# Side-chain substitutions in a minibinder against a Streptomyces LuxR-type protein

## The starting design

The starting design is an 89-residue helical minibinder directed at an HTH luxR-type domain-containing protein from Streptomyces.

Target sequence: MPSGSGGWPAPDTPSSQKGSTPVSARPARPSPPLLDLTPAQARIANKIAQGQSTETIASDLTITAGTINVQMKHCGQKLGVRGRAAVVHACYVTEQLQRPEKAAFPEAFSETEIKTWRMVATGATSKDYAQKAGISRDEALRRVRAMRERVKADNDPHLVTLGWRYEVLDESLVEMVSGTVLPVLARR

Starting binder sequence: MSLKELIKRLIKEMEEDKNPSPEEREEYNKFIGLLKEFLKNPKSSYEEIQKYFNEKLKDVLEKFKKKGFHDGYAYFVGFARRLSREASQ

Modelled complex:
Amino acid sequence: MPSGSGGWPAPDTPSSQKGSTPVSARPARPSPPLLDLTPAQARIANKIAQGQSTETIASDLTITAGTINVQMKHCGQKLGVRGRAAVVHACYVTEQLQRPEKAAFPEAFSETEIKTWRMVATGATSKDYAQKAGISRDEALRRVRAMRERVKADNDPHLVTLGWRYEVLDESLVEMVSGTVLPVLARR
Amino acid sequence: MSLKELIKRLIKEMEEDKNPSPEEREEYNKFIGLLKEFLKNPKSSYEEIQKYFNEKLKDVLEKFKKKGFHDGYAYFVGFARRLSREASQ
């Protein structure tokens, strides 16, 4: 169910919250699976974030490609996003995956490169990016490809991980994804 | 499911998981040991339970993060998030 898009929220998503726990008139108990990946889902998502192909993951975990696809779709449903790159970004925002160790890249990134990264991290299609930027779909594809080549990203989810590593991406981009990242005492 | 049942299920799942390296499994065993210790002398309120686990598991979490033990990190975060939800009921 890849229904999320860049800049979300989905129509039935609560108001934004960043580690906050707004108290409603009744303590609504959101279904726990809506925001929480299982350990198995997190394992798959982490390997995707590292740039591993579906085939490599299937072999490493002794599961089918179909299982991987279904589990990533379920992660997207839980996180309110669409596509593997957006799932990875949302996992870093909510800290359901451990954020990569920060590093410097030798050269500065252009505003175009930063915007390209943000479009990928929010799950924008090449068509969505093209429309927002006022460019052709082919040019949007070329920009994403060029970005992957420049930073040696194996795929779009890996590009997102490198965006967190090089501090181009952070939790401010998708502030609507989260509940509390590591709940110590979220409401009590 | 009760917190006791949740903890027993988590312990079983981690014990049966065959993915971890020997080094990561050693750290799993520390986490499991602390969970088993809780089961022998459980706290009665969720405030006490959360304080107990925040204090006892801090070093385990930091070790998972420092060593890049991603599966252990996921088990910990899943437990912490579930505990927080149970406390909010």

All structures and outcomes described here come from computational prediction, and none is measured in an assay.

The binder presents mainly its fourth helix. Along it, H70 lies against target N46, D71 forms a salt bridge with target R43, and Y75 rests on target P39. Binder Y73 hydrogen-bonds to the backbone of target E95 and leans on target L97 and Q98, while binder R81 and R85 pair with target D36. From a binder loop, D17 and N19 also reach target R43. On the third helix, N54 meets target V184, and K65 hydrogen-bonds to target Q98 through a backbone group.

Each mutant is built from, and compared with, the best design so far, called the incumbent. Substitutions always refer to the binder.

## H70Y and D71R

With H70Y and D71R swapped in, the binder is predicted to be much weaker. These fourth-helix residues originally engage target N46 and R43, but the mutant cannot be placed reliably. Arginine at 71 would set like charges together where there was a salt bridge, although the bulkier tyrosine may also contribute.

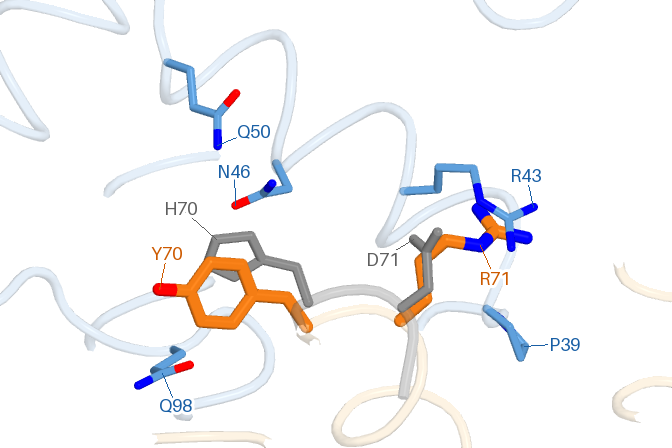
H70Y and D71R overlaid on the earlier pose near target R43 and N46, with old side chains gray, new ones orange and target residues blue. Each close-up shows one of several predicted models, with close polar atoms joined by dashes; some don't hold up in repeat predictions, and the text doesn't count them.

## D17Q and R85L

The D17Q and R85L mutant is expected to bind far less well than the incumbent. Loop residue D17 loses the charge that pairs with target R43, and fourth-helix R85 loses the charge that pairs with target D36. No dependable pose emerges, suggesting that at least one of these salt bridges matters.

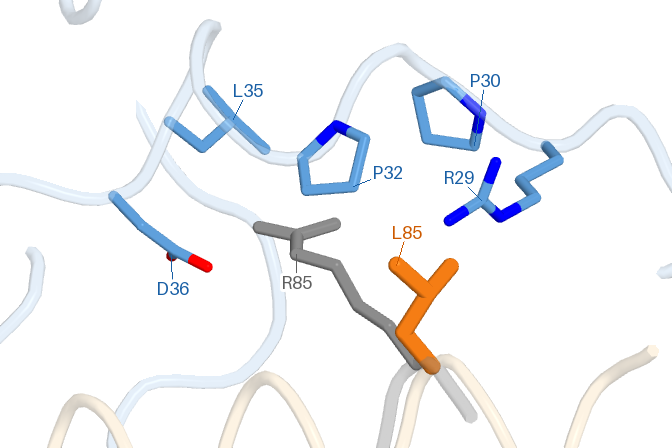
R85L overlaid on the earlier pose, near target L35 and D36.

## N19E

Modelling N19E suggests much poorer binding. The loop asparagine lies against target R43, and glutamate might seem a natural partner for arginine, yet the mutant has no well-defined placement. A nearby positive charge does not guarantee room or suitable geometry for an acid.

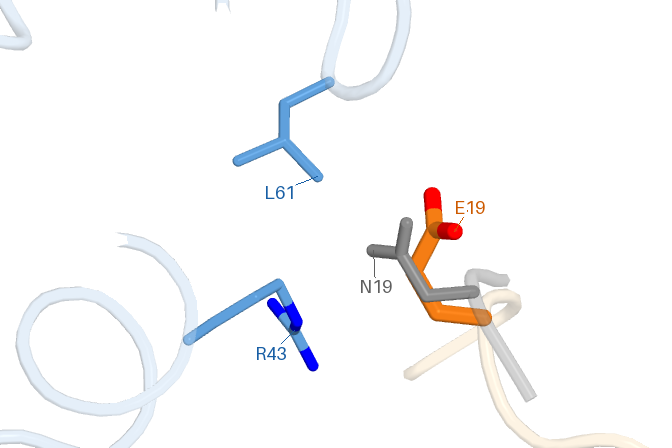
N19E overlaid on the earlier pose, near target R43 and L61.

## F64Y

Following F64Y, the target is predicted to be bound far more weakly. This third-helix phenylalanine only grazes target Q98, and adding a hydroxyl leaves the pose uncertain. So slight a contact does not explain the loss.

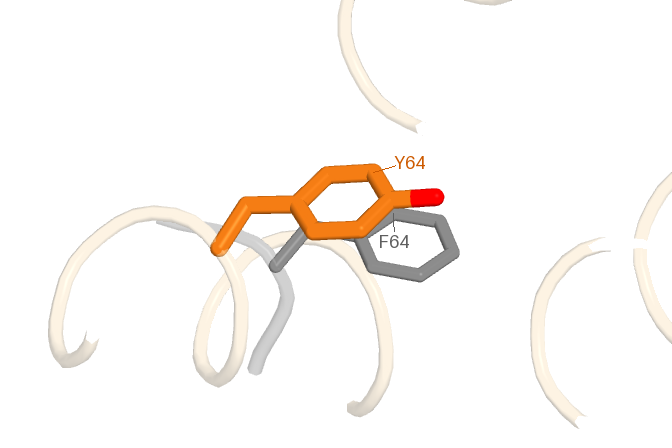
F64Y, with no target residue close enough to be drawn.

## N54M

The predicted effect of N54M is essentially neutral. The pose shifts, and this third-helix position trades asparagine's contact with target V184 for methionine's with target P9. One contact apparently compensates for the other, and the incumbent stays.

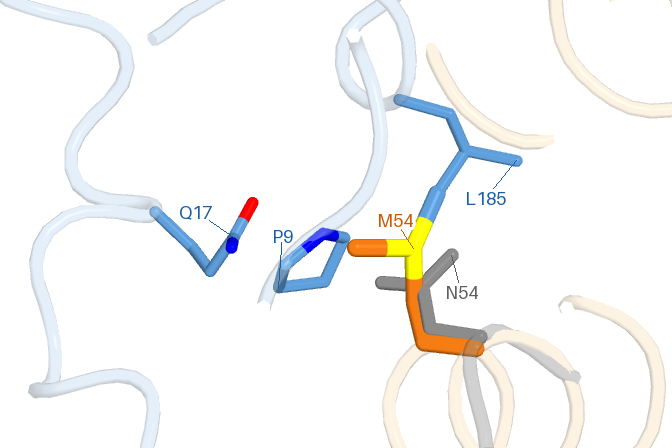
N54M near target P9, Q17 and L185, with the old binder laid onto the new pose.

## D71E

For D71E, the computed verdict is greatly weakened binding. Glutamate keeps the charge with which aspartate pairs with target R43, but no reliable pose remains. Since it adds only a methylene group, this fourth-helix site seems to demand the right reach as well as the right charge.

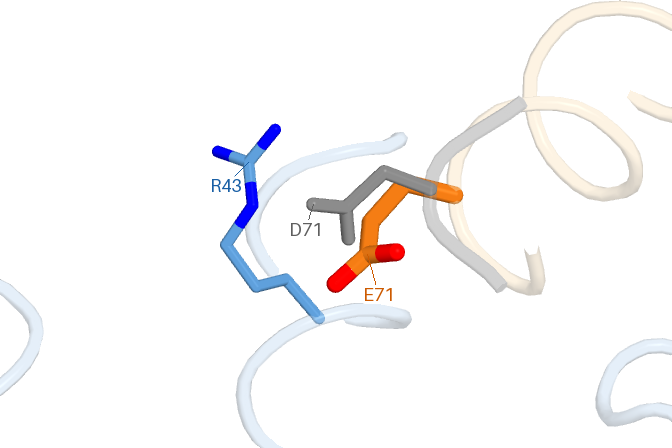
D71E overlaid on the earlier pose, beside target R43.

## N54K and L61Y

Introducing N54K and L61Y gives a binder predicted to be stronger. In a shifted pose, K54 brushes target V184, L185 and R188, whereas asparagine sat against V184. Also on the third helix, Y61 reaches target A186, where leucine had no persistent contact. The larger ring may extend the interface, but neither substitution is tested alone. Both enter the incumbent.

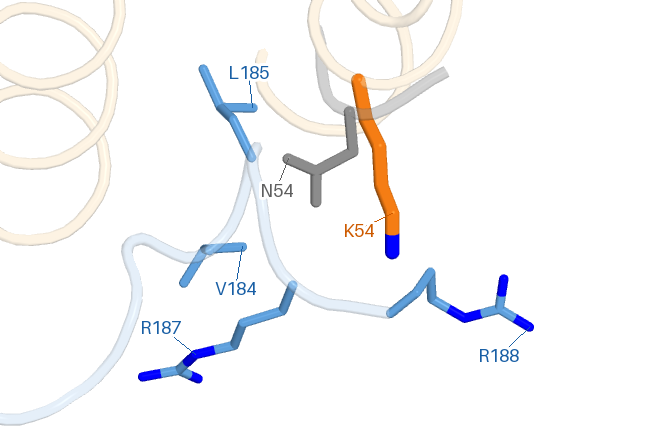
N54K near target V184, L185, R187 and R188.

## N19A

The N19A mutant is expected to be a weaker binder than the incumbent. Alanine still touches target R43, though the pose moves. A methyl group offers less surface than asparagine and no side-chain hydrogen bonding, so it may support the arginine or the binder's own loop less well.

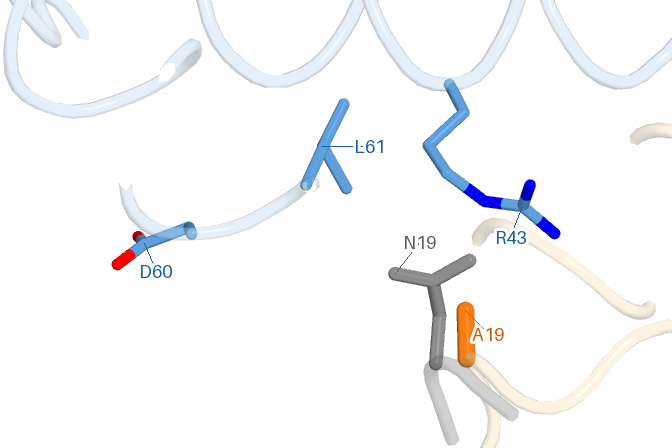
N19A near target R43, D60 and L61.

## V77F

Calculations on V77F point to much poorer binding. The fourth-helix valine lightly contacts target E95, Q96 and P183, while the phenylalanine mutant finds no trustworthy placement. Those light contacts may mark a confined space that cannot take an aromatic ring.

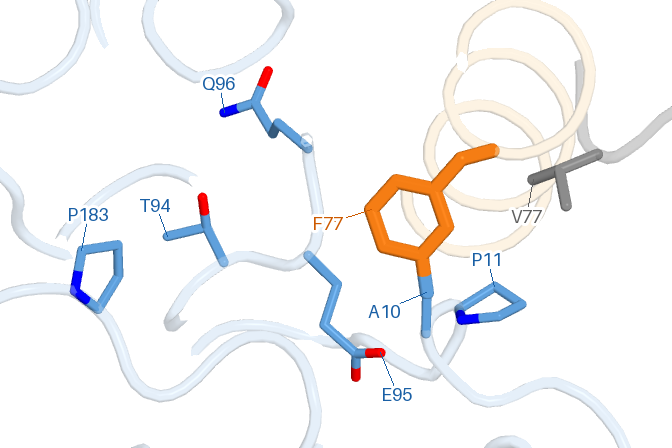
V77F near target E95, Q96 and P183.

## K65Q

After K65Q, the target should be bound about as well as before, according to the prediction. Glutamine retains both the backbone hydrogen bond and the packing with target Q98, so the charge of this third-helix lysine appears dispensable. The incumbent keeps K65.

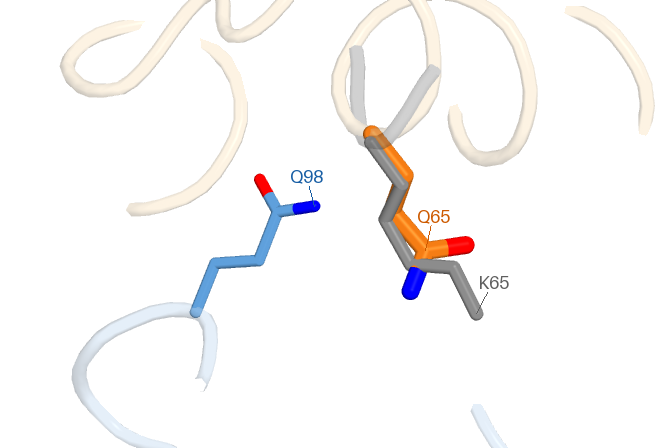
K65Q beside target Q98.

## K54E and Y73H

Together, K54E and Y73H are predicted to be far worse, with no credible pose. The first reverses a charge lying loosely near target V184, L185 and R188. The second shortens the fourth-helix side chain that hydrogen-bonds to the backbone of target E95 and covers target L97 and Q98. Histidine may fall short of that backbone, but the two effects cannot be separated.

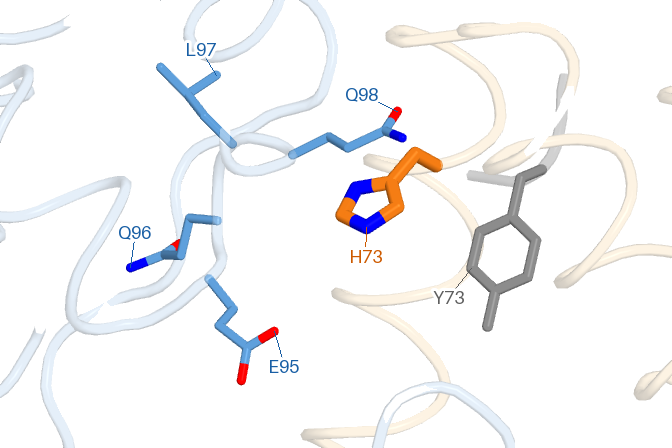
Y73H near target E95, Q96, L97 and Q98.

## G68R

For G68R, the prediction is improved binding. Glycine, in the loop before the fourth helix, only skims target Q98. With the pose adjusted, arginine lies along target Q98 and E101 and hydrogen-bonds to the backbone of target R99. Its long, polar side chain plausibly suits the exposed backbone of this target loop. G68R joins the incumbent.

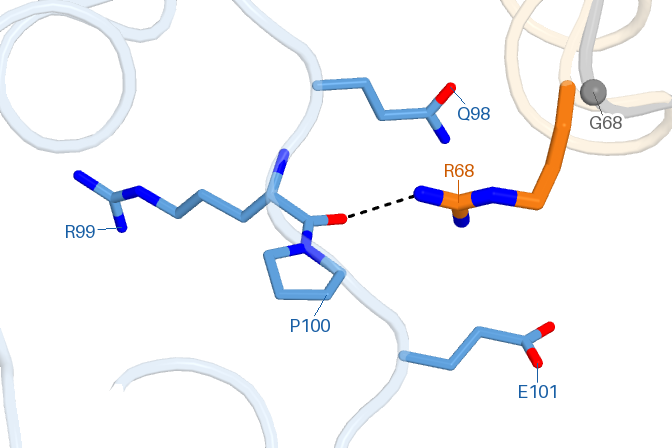
G68R near target Q98, R99, P100 and E101, with the old binder laid onto the new pose.

## R82Y and R85Q

Swapping in R82Y and R85Q leaves a much weaker binder in the model, without a settled pose. Both remove positive charge from the fourth helix near target D36, which R82 grazes and R85 engages in a salt bridge. The result fits a need for that bridge, though R85 is again changed alongside another residue.

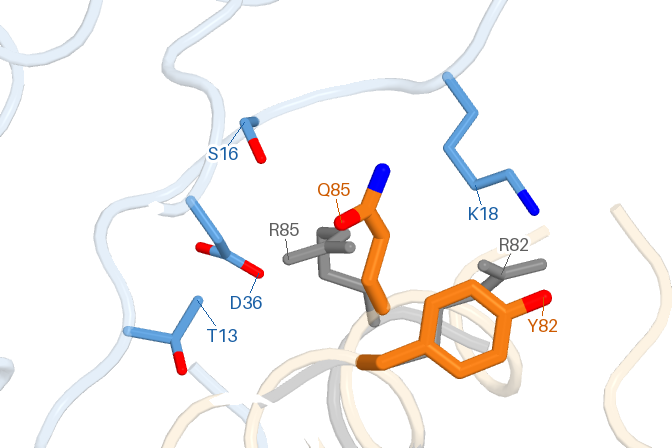
R82Y and R85Q overlaid on the earlier pose, near target T13, S16, K18 and D36.

## N19D and L83I

The mutant carrying N19D and L83I is predicted to bind less well. As the pose shifts, aspartate keeps only a faint contact with target R43, and isoleucine loses the slight touch that fourth-helix L83 has with target W8. Either could be responsible, although the outcome agrees with a preference for asparagine at 19.

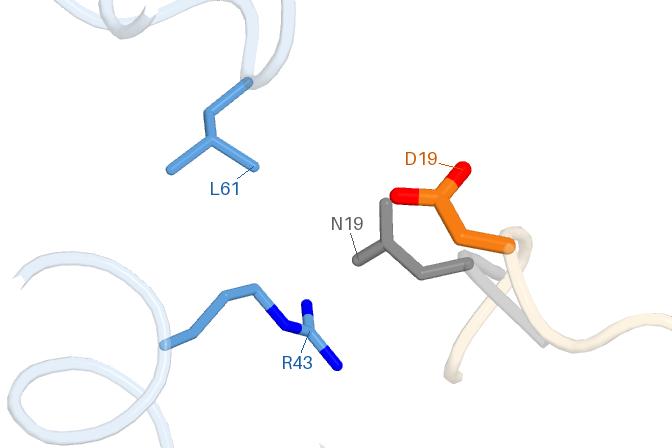
N19D near target R43 and L61.

## Q50E

Modelling Q50E indicates a large loss of binding. The third-helix glutamine is only marginally in contact with target W8, and in the shifted pose glutamate has no lasting partner. The added charge may disturb the arrangement, but the contacts leave the size of the effect unexplained.

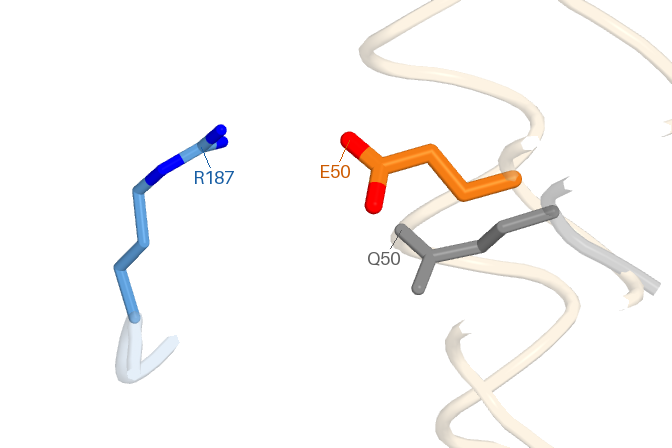
Q50E near target R187, with the old binder laid onto the new pose.

## R9K and G78S

With R9K and G78S, the target is expected to be bound better. Neither residue at position 9, on the first helix, contacts the target consistently. On the fourth helix, glycine's slight contact with target D36 gives way to serine resting on target P39. Filling a small gap is a plausible explanation, though no mutant isolates G78S. Both substitutions are carried forward.

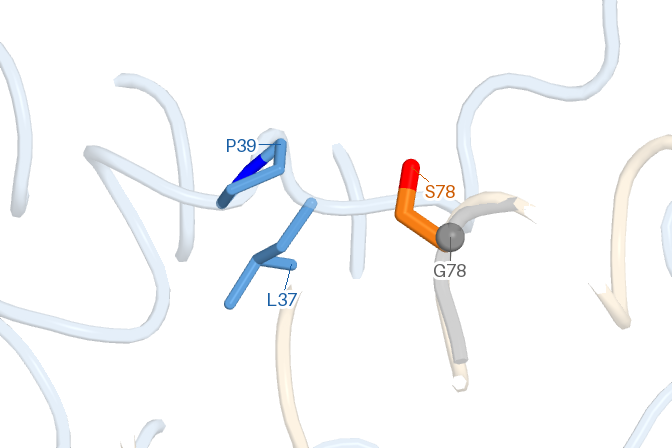
G78S near target L37 and P39.

## H70L and Y75F

The computed outcome of H70L and Y75F is far worse than the incumbent. Histidine lay against target N46, whereas leucine makes a backbone hydrogen bond with it and touches target Q98. Phenylalanine keeps tyrosine's contact with target P39 and adds target R43.

The pose moves, however. Binder D71 abandons its salt bridge with target R43 for one with target K47 and a hydrogen bond to target N46. Binder L10 gains target P39, while binder N19 and K65 no longer pack against target R43 and Q98, respectively. The new contacts seem not to repay the loss of the original arrangement.

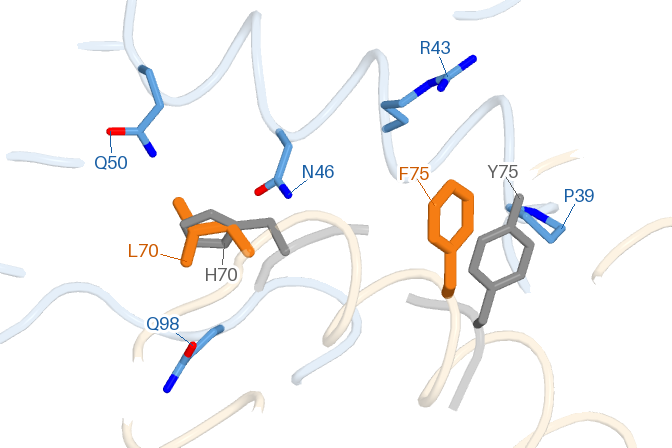
H70L and Y75F near target P39, R43, N46 and Q98.

## A74V

For A74V, predicted binding is greatly weakened. The fourth-helix alanine just reaches target P39 and A42, and valine presses more fully against both as the pose shifts. Its branched side chain may wedge the helices apart, so more local contact need not mean a better fit.

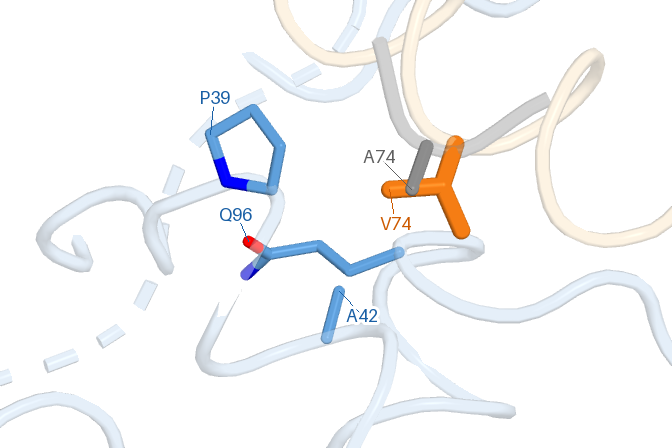
A74V near target P39, A42 and Q96.

## The resulting design

The best design overall carries R9K, N54K, L61Y, G68R and G78S. It is predicted to bind far better than the starting design, with a confidently modelled interface.

Final binder sequence: MSLKELIKKLIKEMEEDKNPSPEEREEYNKFIGLLKEFLKNPKSSYEEIQKYFKEKLKDVYEKFKKKRFHDGYAYFVSFARRLSREASQ

The original salt bridges persist. Binder K54, F76 and A80 now lie against target W8, binder R68 contacts target Q98, R99 and P100, and binder R81 and R85 additionally touch target P11 and P33, respectively.

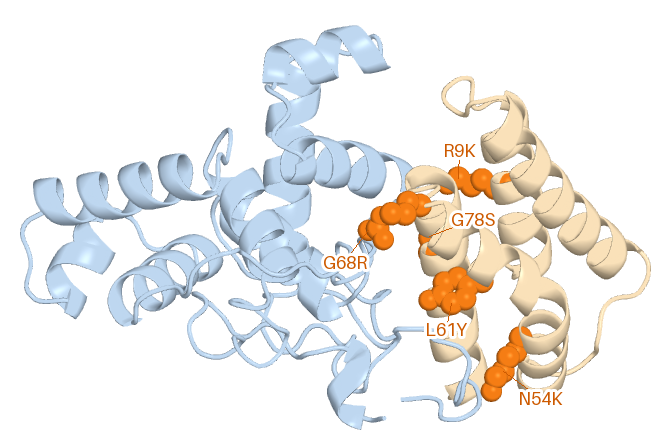
The final complex, with the target pale blue, the binder pale orange and side chains that differ from the start as orange spheres.

## What this target wants from a binder

The predictions favor a binder helix held between complementary charges. Target R43 is best served by a short aspartate at binder position 71, supported by D17 and a neutral asparagine at 19. Target D36 is matched by arginines at binder positions 81 and 85. The evidence for D17 and R85 comes only from paired substitutions, and that for R81 only from its contacts.

Between these anchors, the predictions favor small binder side chains: alanine at 74, valine at 77 and serine at 78. Binder H70, Y73 and Y75 are worth retaining, although none is varied alone. The target loop from E95 to E101 suits side chains that reach its backbone, as binder Y73 and R68 do. Binder position 65 tolerates glutamine and position 54 methionine, while K54 with Y61 is a favored pairing.

The predictions disfavor extra bulk at binder positions 74 and 77, glutamate at 19, 50 or 71, tyrosine at 64, and changes that pull binder D71 away from target R43.